# Designing a minibinder against a bacterial nucleotidyltransferase domain-containing protein

The target is a nucleotidyltransferase domain-containing protein from bacteria.

Target sequence: MSNALYQNSETYLKRLLKDRLPTGSRFFLFGSRAQGTAGFAADIDIGIWPQEPLNDTTLSDLQEIIEDSFVPYHVDLVDFSKISNHFKQQSLKKIIPWN

Starting binder sequence: HLKFAEVKKEIHKIFQKYEGAPEIQRELADAMADLILAGDVSPEVREAAKEVKAARGPEELQERLEKAMMVLFDDPRNKALMQVILERLRELDQ

Co-folded model of the target and the binder:
Amino acid sequence: MSNALYQNSETYLKRLLKDRLPTGSRFFLFGSRAQGTAGFAADIDIGIWPQEPLNDTTLSDLQEIIEDSFVPYHVDLVDFSKISNHFKQQSLKKIIPWN
Amino acid sequence: HLKFAEVKKEIHKIFQKYEGAPEIQRELADAMADLILAGDVSPEVREAAKEVKAARGPEELQERLEKAMMVLFDDPRNKALMQVILERLRELDQ
């Protein structure tokens, strides 16, 4: 129904990540949208798990591209190779793989 | 004086606030469409605004409003118009 803007945003983000992340990187939706609890104007929380450490500017460059796109949602890109095990375990309870 | 990314998010946030209030959403959507039609925009953006004005009922309005936002936001050259739209929407949101 009336979520075409979100669906187009999701499609765009999947394509952007596929094109810009190193081969073998996994990426997935987590947080409230993955759990089915997303409310009004909820963030799009995207987890990224690369096979090798990302270049220090990779995520900030992606964020700039997203900010200049049509996507009106706040997008949170999280490098799961760099976060605490506690956050990882909590976030990974429910994800939706994008690749 | 907001950045492009901020203006689009603020416009979207106002419309999301009234998703369940169809008469208010109609008023806001018509105000945005009127400003688009008065502005210098691509034919695609202009047509989307006409479709918003012609929408019948809340479900059709929501669908056409989302399309209009998508095409309006897809071109950073619309920033100045989007700032004017945001100012107007904030006035109506009072």
């Amino acid at each position: 129904m009336s979520n075409a803007l979100y669906q187009n945003s999701e499609t765009y983000l999947k394509r952007l990540l596929k094109d810009r992340l190193p081969t073998g990187s996994r990426f997935f939706l987590f947080g409230s949208r993955a759990q089915g609890t997303a409310g009004f104007a909820a963030d799009i929380d995207i987890g990224i798990w690369p096979q090798e450490p990302l270049n220090d500017t990779t995520l900030s460059d992606l964020q700039e591209i997203i900010e200049d796109s049509f996507v009106p949602y706040h997008v949170d890109l999280v490098d799961f190779s760099k976060i605490s095990n506690h956050f990882k375990q909590q976030s990974l309870k429910k994800i939706i793989p994008w690749n | 004086h907001l950045k492009f990314a901020e203006v689009k998010k603020e416009i979207h946030k106002i419309f999301q606030k009234y998703e369940g209030a169809p008469e208010i959403q109609r008023e806001l959507a018509d105000a945005m469409a009127d400003l688009i039609l008065a502005g210098d925009v691509s034919p695609e953006v202009r047509e989307a605004a006409k479709e918003v004005k012609a929408a019948r009922g809340p479900e059709e309005l929501q669908e056409r409003l989302e399309k209009a936002m998508m095409v309006l936001f897809d071109d950073p050259r619309n920033k100045a118009l989007m700032q004017v739209i945001l100012e107007r929407l904030r006035e109506l949101d009072q």

All structures and binding effects described here are computational predictions and would have to be confirmed by experiment.

## 1. K8L/E66Y

The first candidate changed two binder residues. K8, in helix 1, had hydrogen-bonded to the backbone of target I66, E67, S69 and V71 and rested against V71 and P72. E66, in helix 4, had bonded to the backbone of target A4 and touched L5.

The candidate was predicted to bind worse than the starting design, which remained the parent sequence. No reliable pose emerged. Leucine cannot donate side-chain hydrogen bonds, a plausible cause, although the tyrosine may also have contributed.

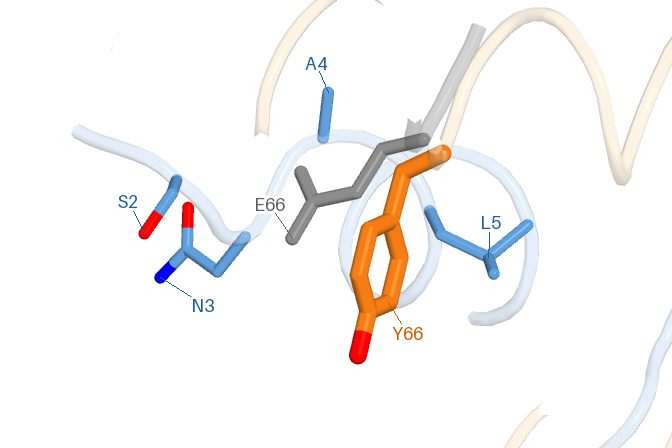
E66Y overlaid on the parent's pose near target S2, N3, A4 and L5, with the old side chain gray, the new one orange and target residues blue. Only one of the repeated predictions is pictured each time, with dashes for its possible hydrogen bonds; only those that persist from model to model count as bonds in the text.

## 2. K8R

Arginine replaced binder K8 alone, keeping a positive charge where the lysine had met the target backbone between I66 and V71.

This was expected to be a much weaker binder, and it could not be placed confidently on the target. Charge alone was evidently insufficient. The lysine sat where a target helix ends and leaves carbonyl oxygens exposed, and its compact ammonium group probably fitted among them better than arginine's broad, flat tip.

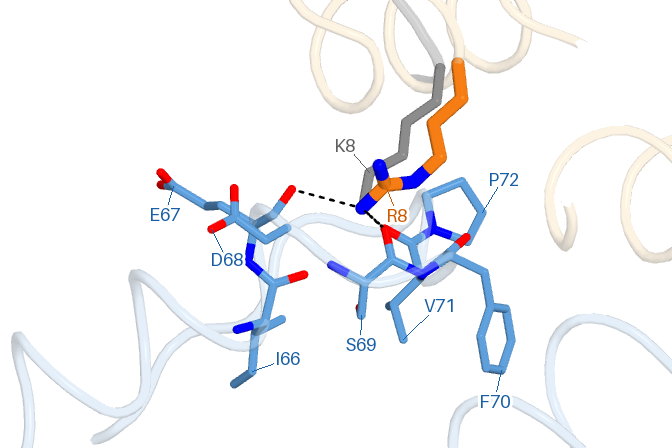
K8R beside target residues I66 through P72.

## 3. K8H

Histidine was tried next in place of binder K8 and its cluster of backbone hydrogen bonds.

Predicted binding again fell sharply, with no dependable pose. Histidine can donate hydrogen bonds, but it is shorter, stiffer and mostly uncharged at neutral pH, so it probably could not serve the same carbonyls.

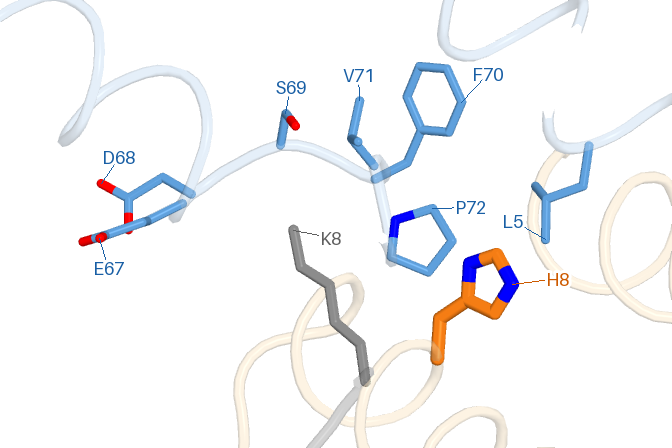
K8H with target L5 and E67 through P72.

## 4. K8F/D74L

Phenylalanine replaced the backbone-bonding K8 of the binder, and leucine replaced D74, a helix 4 residue that only grazed target F70.

The pair was predicted to be very harmful, and the arrangement of the complex was uncertain. A nonpolar ring at position 8 would leave the target's carbonyls without a donor. That fitted the earlier lysine substitutions, though the share due to D74L was unknown.

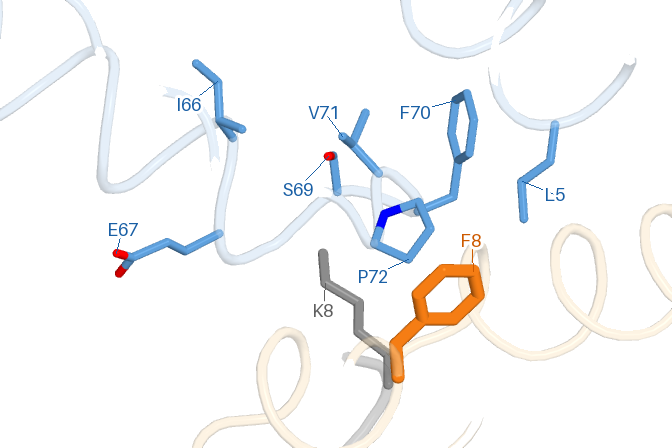
K8F overlaid on the parent's pose, with target L5, I66, E67 and S69 through P72.

## 5. E66D

This mutation shortened binder E66, which had reached the backbone of target A4 and lain against L5, by one methylene group.

It was predicted to be harmless but no improvement, so the parent stayed. D66 still touched target L5 but lost the bond to A4, and binder K8 lost its bond to target I66. Neither hydrogen bond appeared essential.

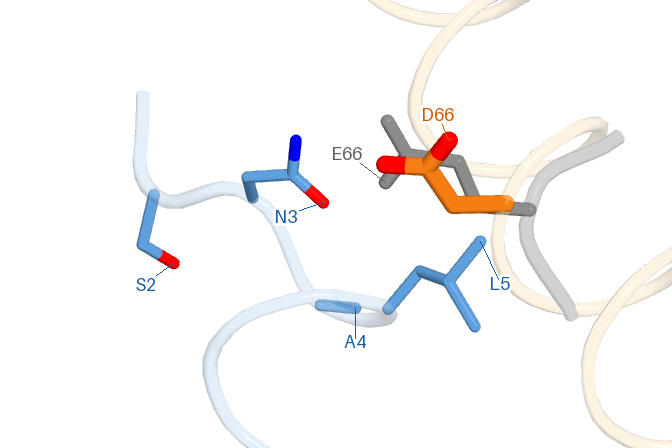
E66D near target S2, N3, A4 and L5.

## 6. K8L/F73L

Leucines replaced both binder K8, the partner of the target backbone, and binder F73, which had packed from helix 4 against target F70 and P72.

The candidate was expected to be a weaker binder and had no trustworthy pose. Losing the lysine's bonds may have been enough. A leucine at 73 would also offer less surface to the target's rings, but the two effects could not be separated.

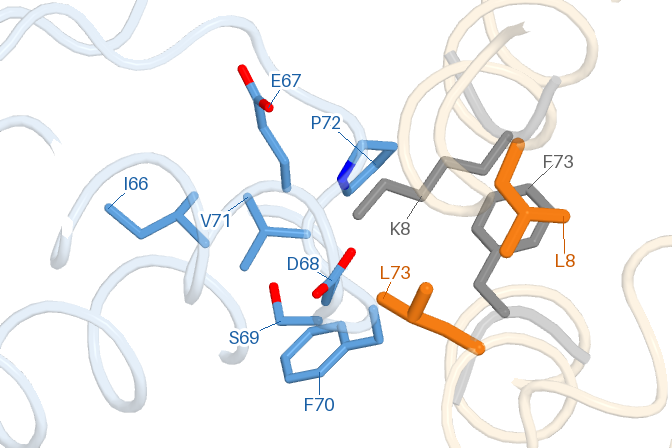
K8L/F73L overlaid on the parent's pose, beside target I66 through P72.

## 7. K13E/F73L

Here the charge of binder K13, a helix 1 residue with no consistent target contact, was reversed. F73, the binder's ring against target F70 and P72, again became leucine.

Binding was predicted to be far worse, with no convincing pose, even though K8 was intact. Lost aromatic packing was one possible cause and the altered charge another, as neither mutation was tested alone.

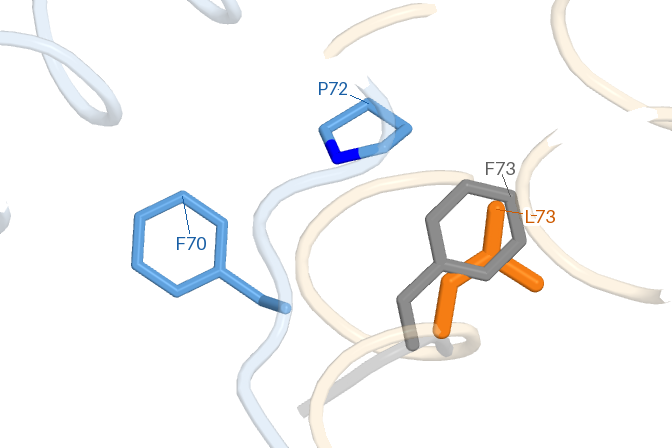
F73L overlaid on the parent's pose, next to target F70 and P72.

## 8. K13L/D74Y

Two peripheral binder residues became more hydrophobic. K13 had made no lasting contact, and D74 had only brushed target F70.

This candidate was also expected to be a much weaker binder and could not be positioned reliably. The parent's contacts did not explain so large an effect.

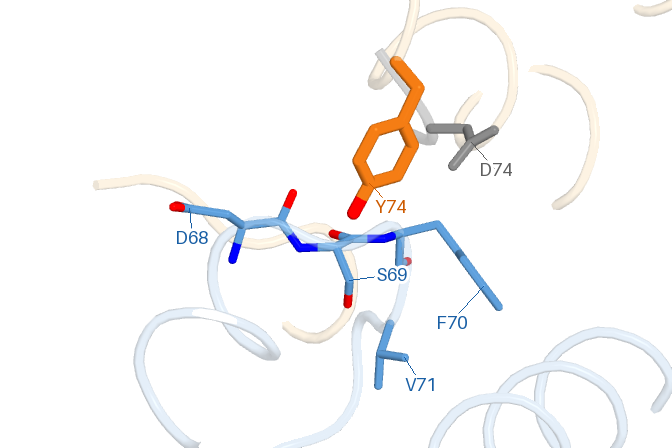
D74Y overlaid on the parent's pose, near target D68, S69, F70 and V71.

## 9. K9Y

Tyrosine replaced binder K9, a helix 1 residue that had touched only target P72.

The candidate was predicted to bind far better and became the new parent sequence. Y9 lay against target P72, Y73 and H74. Elsewhere, binder H12 gained a hydrogen bond to the backbone of target P72 and binder D74 settled against target F70, while K8 lost its bond to target I66. Proline and aromatic rings pack well against other rings, so tyrosine probably suited this loop better than a flexible lysine chain.

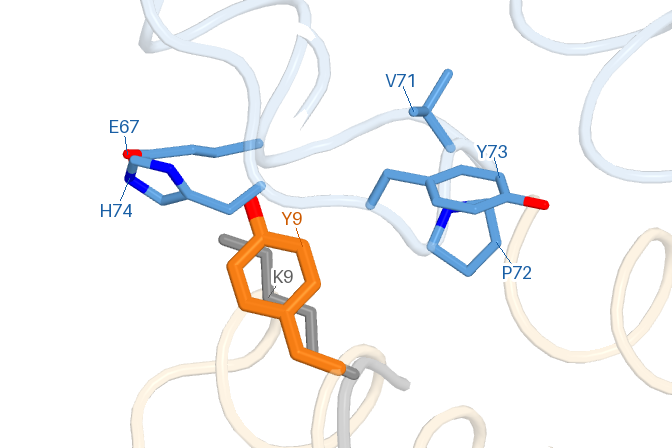
K9Y with target E67, V71, P72, Y73 and H74.

## 10. Y9R

The binder's new Y9, which spanned target P72, Y73 and H74, was changed to arginine.

The mutation was predicted to be strongly harmful, and tyrosine was kept. R9 still reached target Y73 and H74 but no longer covered P72, and binder H12 lost its bond to that proline's backbone. Lysine and arginine had each covered only part of the loop, suggesting that the ring's value lay in engaging the whole patch.

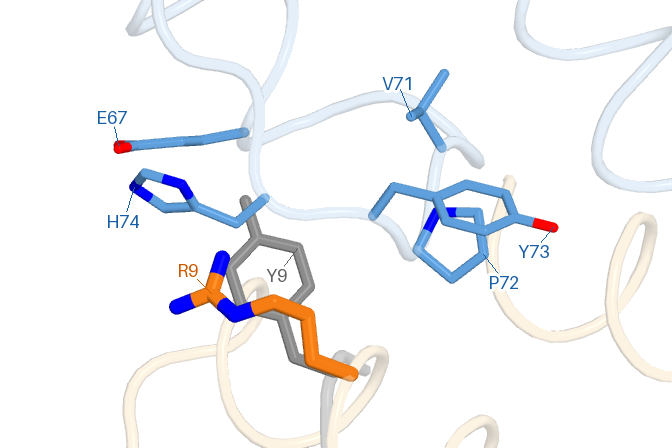
Y9R with target E67, V71, P72, Y73 and H74.

## 11. H12W/Q16Y

Two residues in binder helix 1 were enlarged. H12 had bonded to the backbone of target P72 and packed against P72 and Y73. Q16 had bonded to the backbone of target F40 and touched F40 and A41.

The result was expected to be a far weaker binder. W12 spread over target L5, F40, A41, P72 and Y73, and Y16 touched F40, but both backbone bonds disappeared. Binder Y9 also lost target Y73, and binder E66 lost target S2 and L5. The bulky pair probably crowded the interface, gaining local contact at their neighbours' expense.

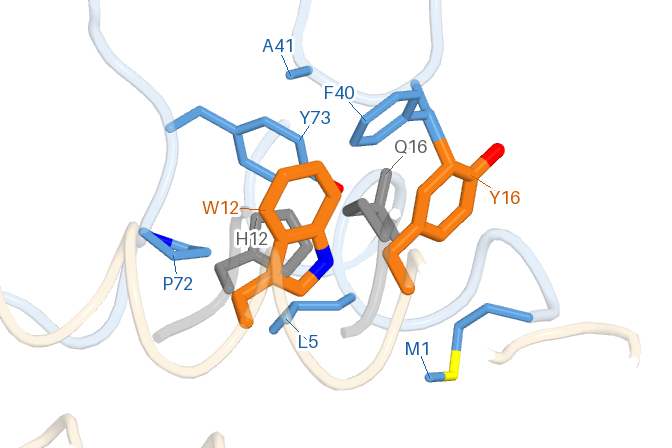
H12W/Q16Y among target M1, L5, F40, A41, P72 and Y73.

## 12. Q16E

Glutamate replaced binder Q16, the similarly shaped amide that had bonded to target F40 and lain against F40 and A41.

Predicted binding was essentially unchanged, and the mutation was not adopted. E16 still touched target F40, but its backbone bond moved to A41. Binder H12 lost its bond to target P72, and binder E66 lost contact with target S2. The gains and losses may have roughly cancelled.

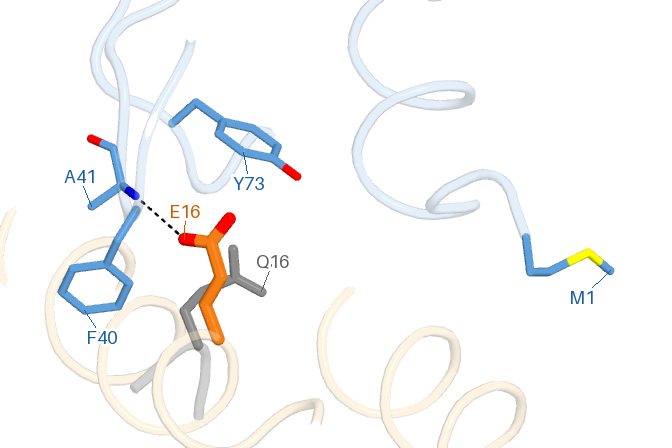
Q16E near target M1, F40, A41 and Y73.

## 13. H12T/Q16E

The same glutamate was now combined with threonine in place of binder H12. In the parent, H12 had engaged target P72 and Y73, and Q16 had engaged target F40 and A41.

This candidate was expected to be a stronger binder, and both mutations joined Y9 in the parent sequence. T12 kept the packing on target P72 and Y73 without the backbone bond. E16 bonded to the backbone of target A41 and both touched and hydrogen-bonded to Y73. Binder K17 gained contact with target F40, binder E66 traded target S2 for packing on A4, and K8 stopped packing on target V71.

Since Q16E alone had been neutral, threonine made the difference in this background, perhaps by leaving room for the glutamate to reach target Y73. H12T was not tested by itself.

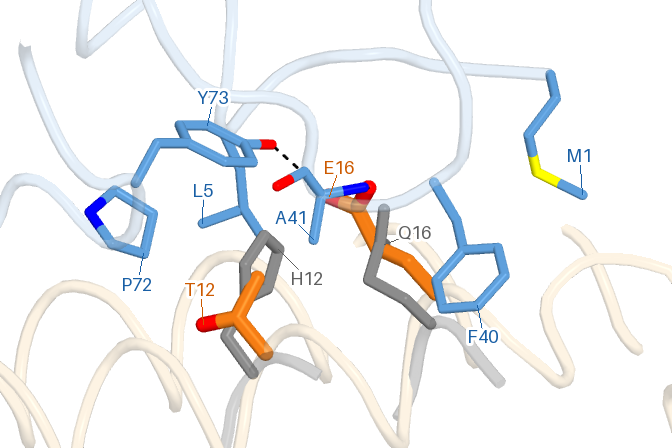
H12T/Q16E among target M1, L5, F40, A41, P72 and Y73.

## 14. L92I

Binder L92, in helix 5 and without a regular target contact, became isoleucine.

The swap was predicted to be harmless and was not retained. I92 also stayed clear of the target, as would be expected of a conservative change away from the interface.

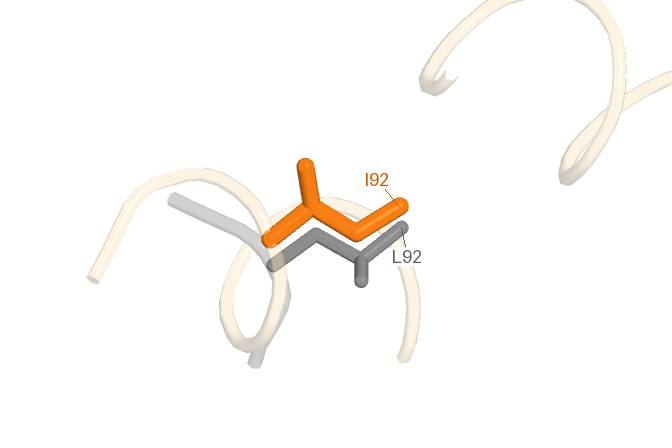
L92I, with no target residue close enough to be drawn.

## 15. A5S

Serine added a hydroxyl group to binder A5, which had rested against target E67 from helix 1.

The candidate was predicted to bind worse. S5 still touched target E67 but formed no hydrogen bond. Binder Y9 lost target P72 and Y73 while gaining A41, binder E16 stopped packing on target Y73, and K8 picked up target P72. Serine is more polar and less favourable to helices than alanine, and it may have shifted helix 1 enough to disturb the tyrosine's fit.

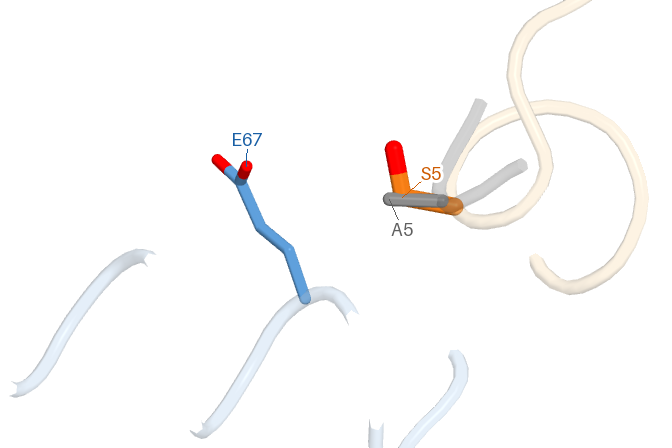
A5S beside target E67.

## 16. A21E

Glutamate replaced binder A21, a loop residue that had no persistent contact with the target.

No appreciable change in binding was predicted, and the parent stood. E21 found no partner either, so its charge probably remained in solvent.

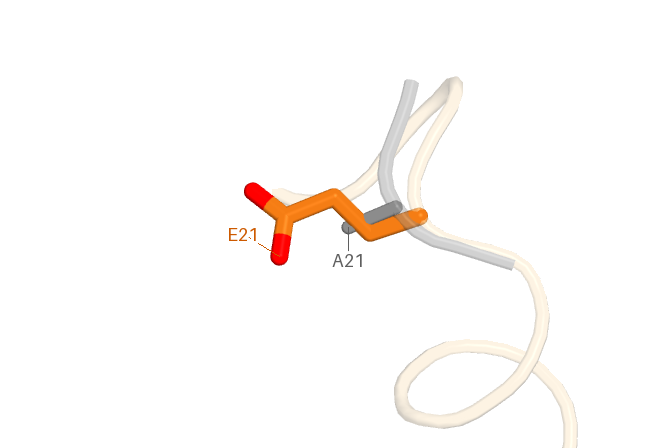
A21E, with no target residue near enough to appear.

## 17. A5S/G39S

Serines replaced binder A5, the neighbour of target E67, and binder G39, a loop residue that did not engage the target.

Together they were predicted to be harmful. S5 still lay against target E67, and S39 made no stable contact. The outcome resembled that of A5S alone, making position 5 the likely cause, with no sign of rescue by G39S.

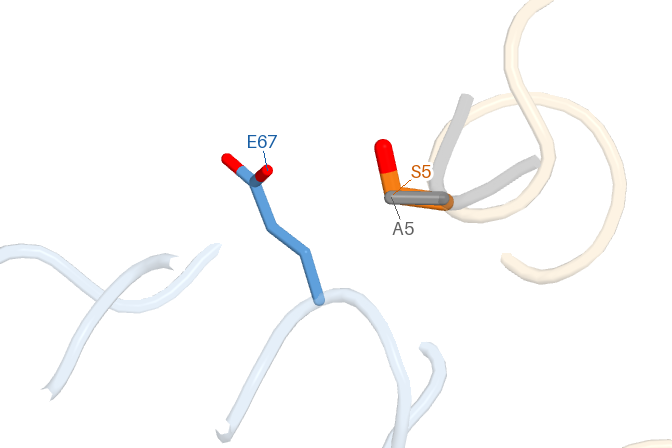
A5S from the double mutant, beside target E67.

## 18. Q62I

Isoleucine replaced binder Q62, a helix 4 residue that had not consistently touched the target.

The candidate was expected to bind about as well as the parent and was set aside. I62 and binder E66 both packed on target M1, and binder E19 bonded to its backbone, but E66 lost its bond to target A4. Chain ends are often mobile, which may explain why the added contacts brought no net gain.

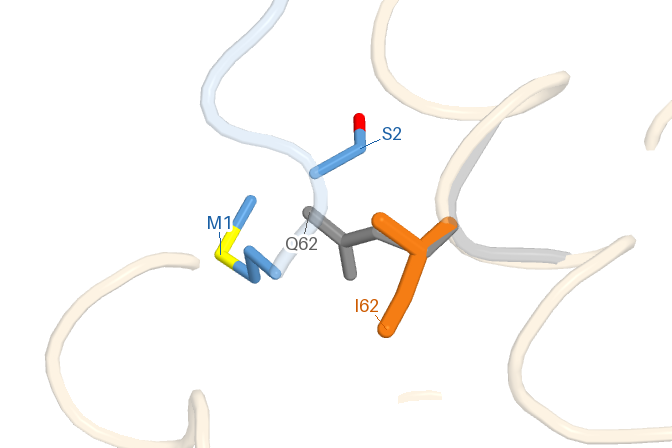
Q62I near target M1 and S2.

## 19. E19Q

Glutamine removed the charge of binder E19, a loop residue that had only skimmed target M1.

This was predicted to be neutral, leaving the parent unchanged. Q19 packed on target M1 and bonded to its backbone. Binder E16 gained packing on target M1 and A41, and binder Q62 touched target S2, while E66 again lost its bond to target A4. Contacts near the target's N-terminus seemed to be exchanged without overall benefit.

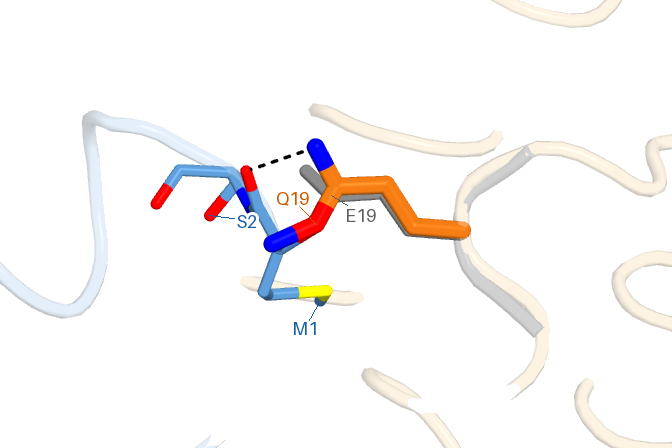
E19Q near target M1 and S2.

## The final design and what the target favors

The best design was candidate 13, carrying K9Y/H12T/Q16E. It was predicted to bind far better than the starting design, with a confidently modelled interface.

Final binder sequence: HLKFAEVKYEITKIFEKYEGAPEIQRELADAMADLILAGDVSPEVREAAKEVKAARGPEELQERLEKAMMVLFDDPRNKALMQVILERLRELDQ

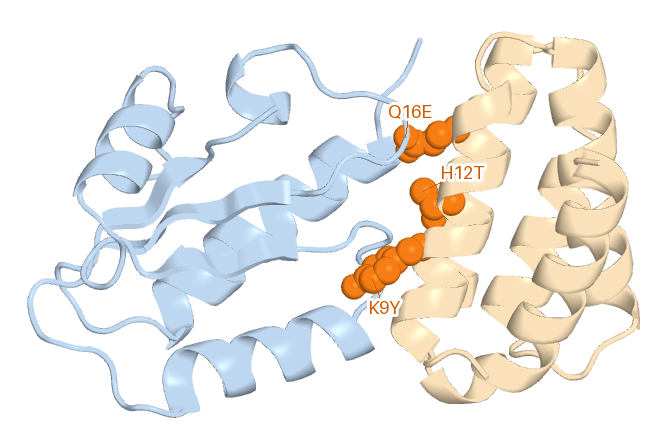
The final complex, with the target pale blue, the binder pale orange and the side chains that differ from the start shown as orange spheres.

The predictions favored a binder whose helices 1 and 4 engaged the target from E67 to H74. In helix 1, they favored lysine at position 8, bonding to the backbone of target E67, S69 and V71, and tyrosine at 9, covering target P72, Y73 and H74. A small threonine at 12 worked together with glutamate at 16, which bonded to target Y73 and the A41 backbone. Alanine was preferred to serine at position 5, against target E67.

Helix 4 supplied largely hydrophobic packing, with binder M69 and M70 on target L5, and M70 and F73 on target F70. F73 also touched target P72 and seemed worth keeping, although it was never changed alone. Position 66 accepted either acidic residue.

The predictions argued against replacing binder K8, even with arginine, against long basic side chains at 9, and against paired bulky aromatics at 12 and 16. Extra contacts with target M1 and the changes tried away from the interface offered no predicted gain.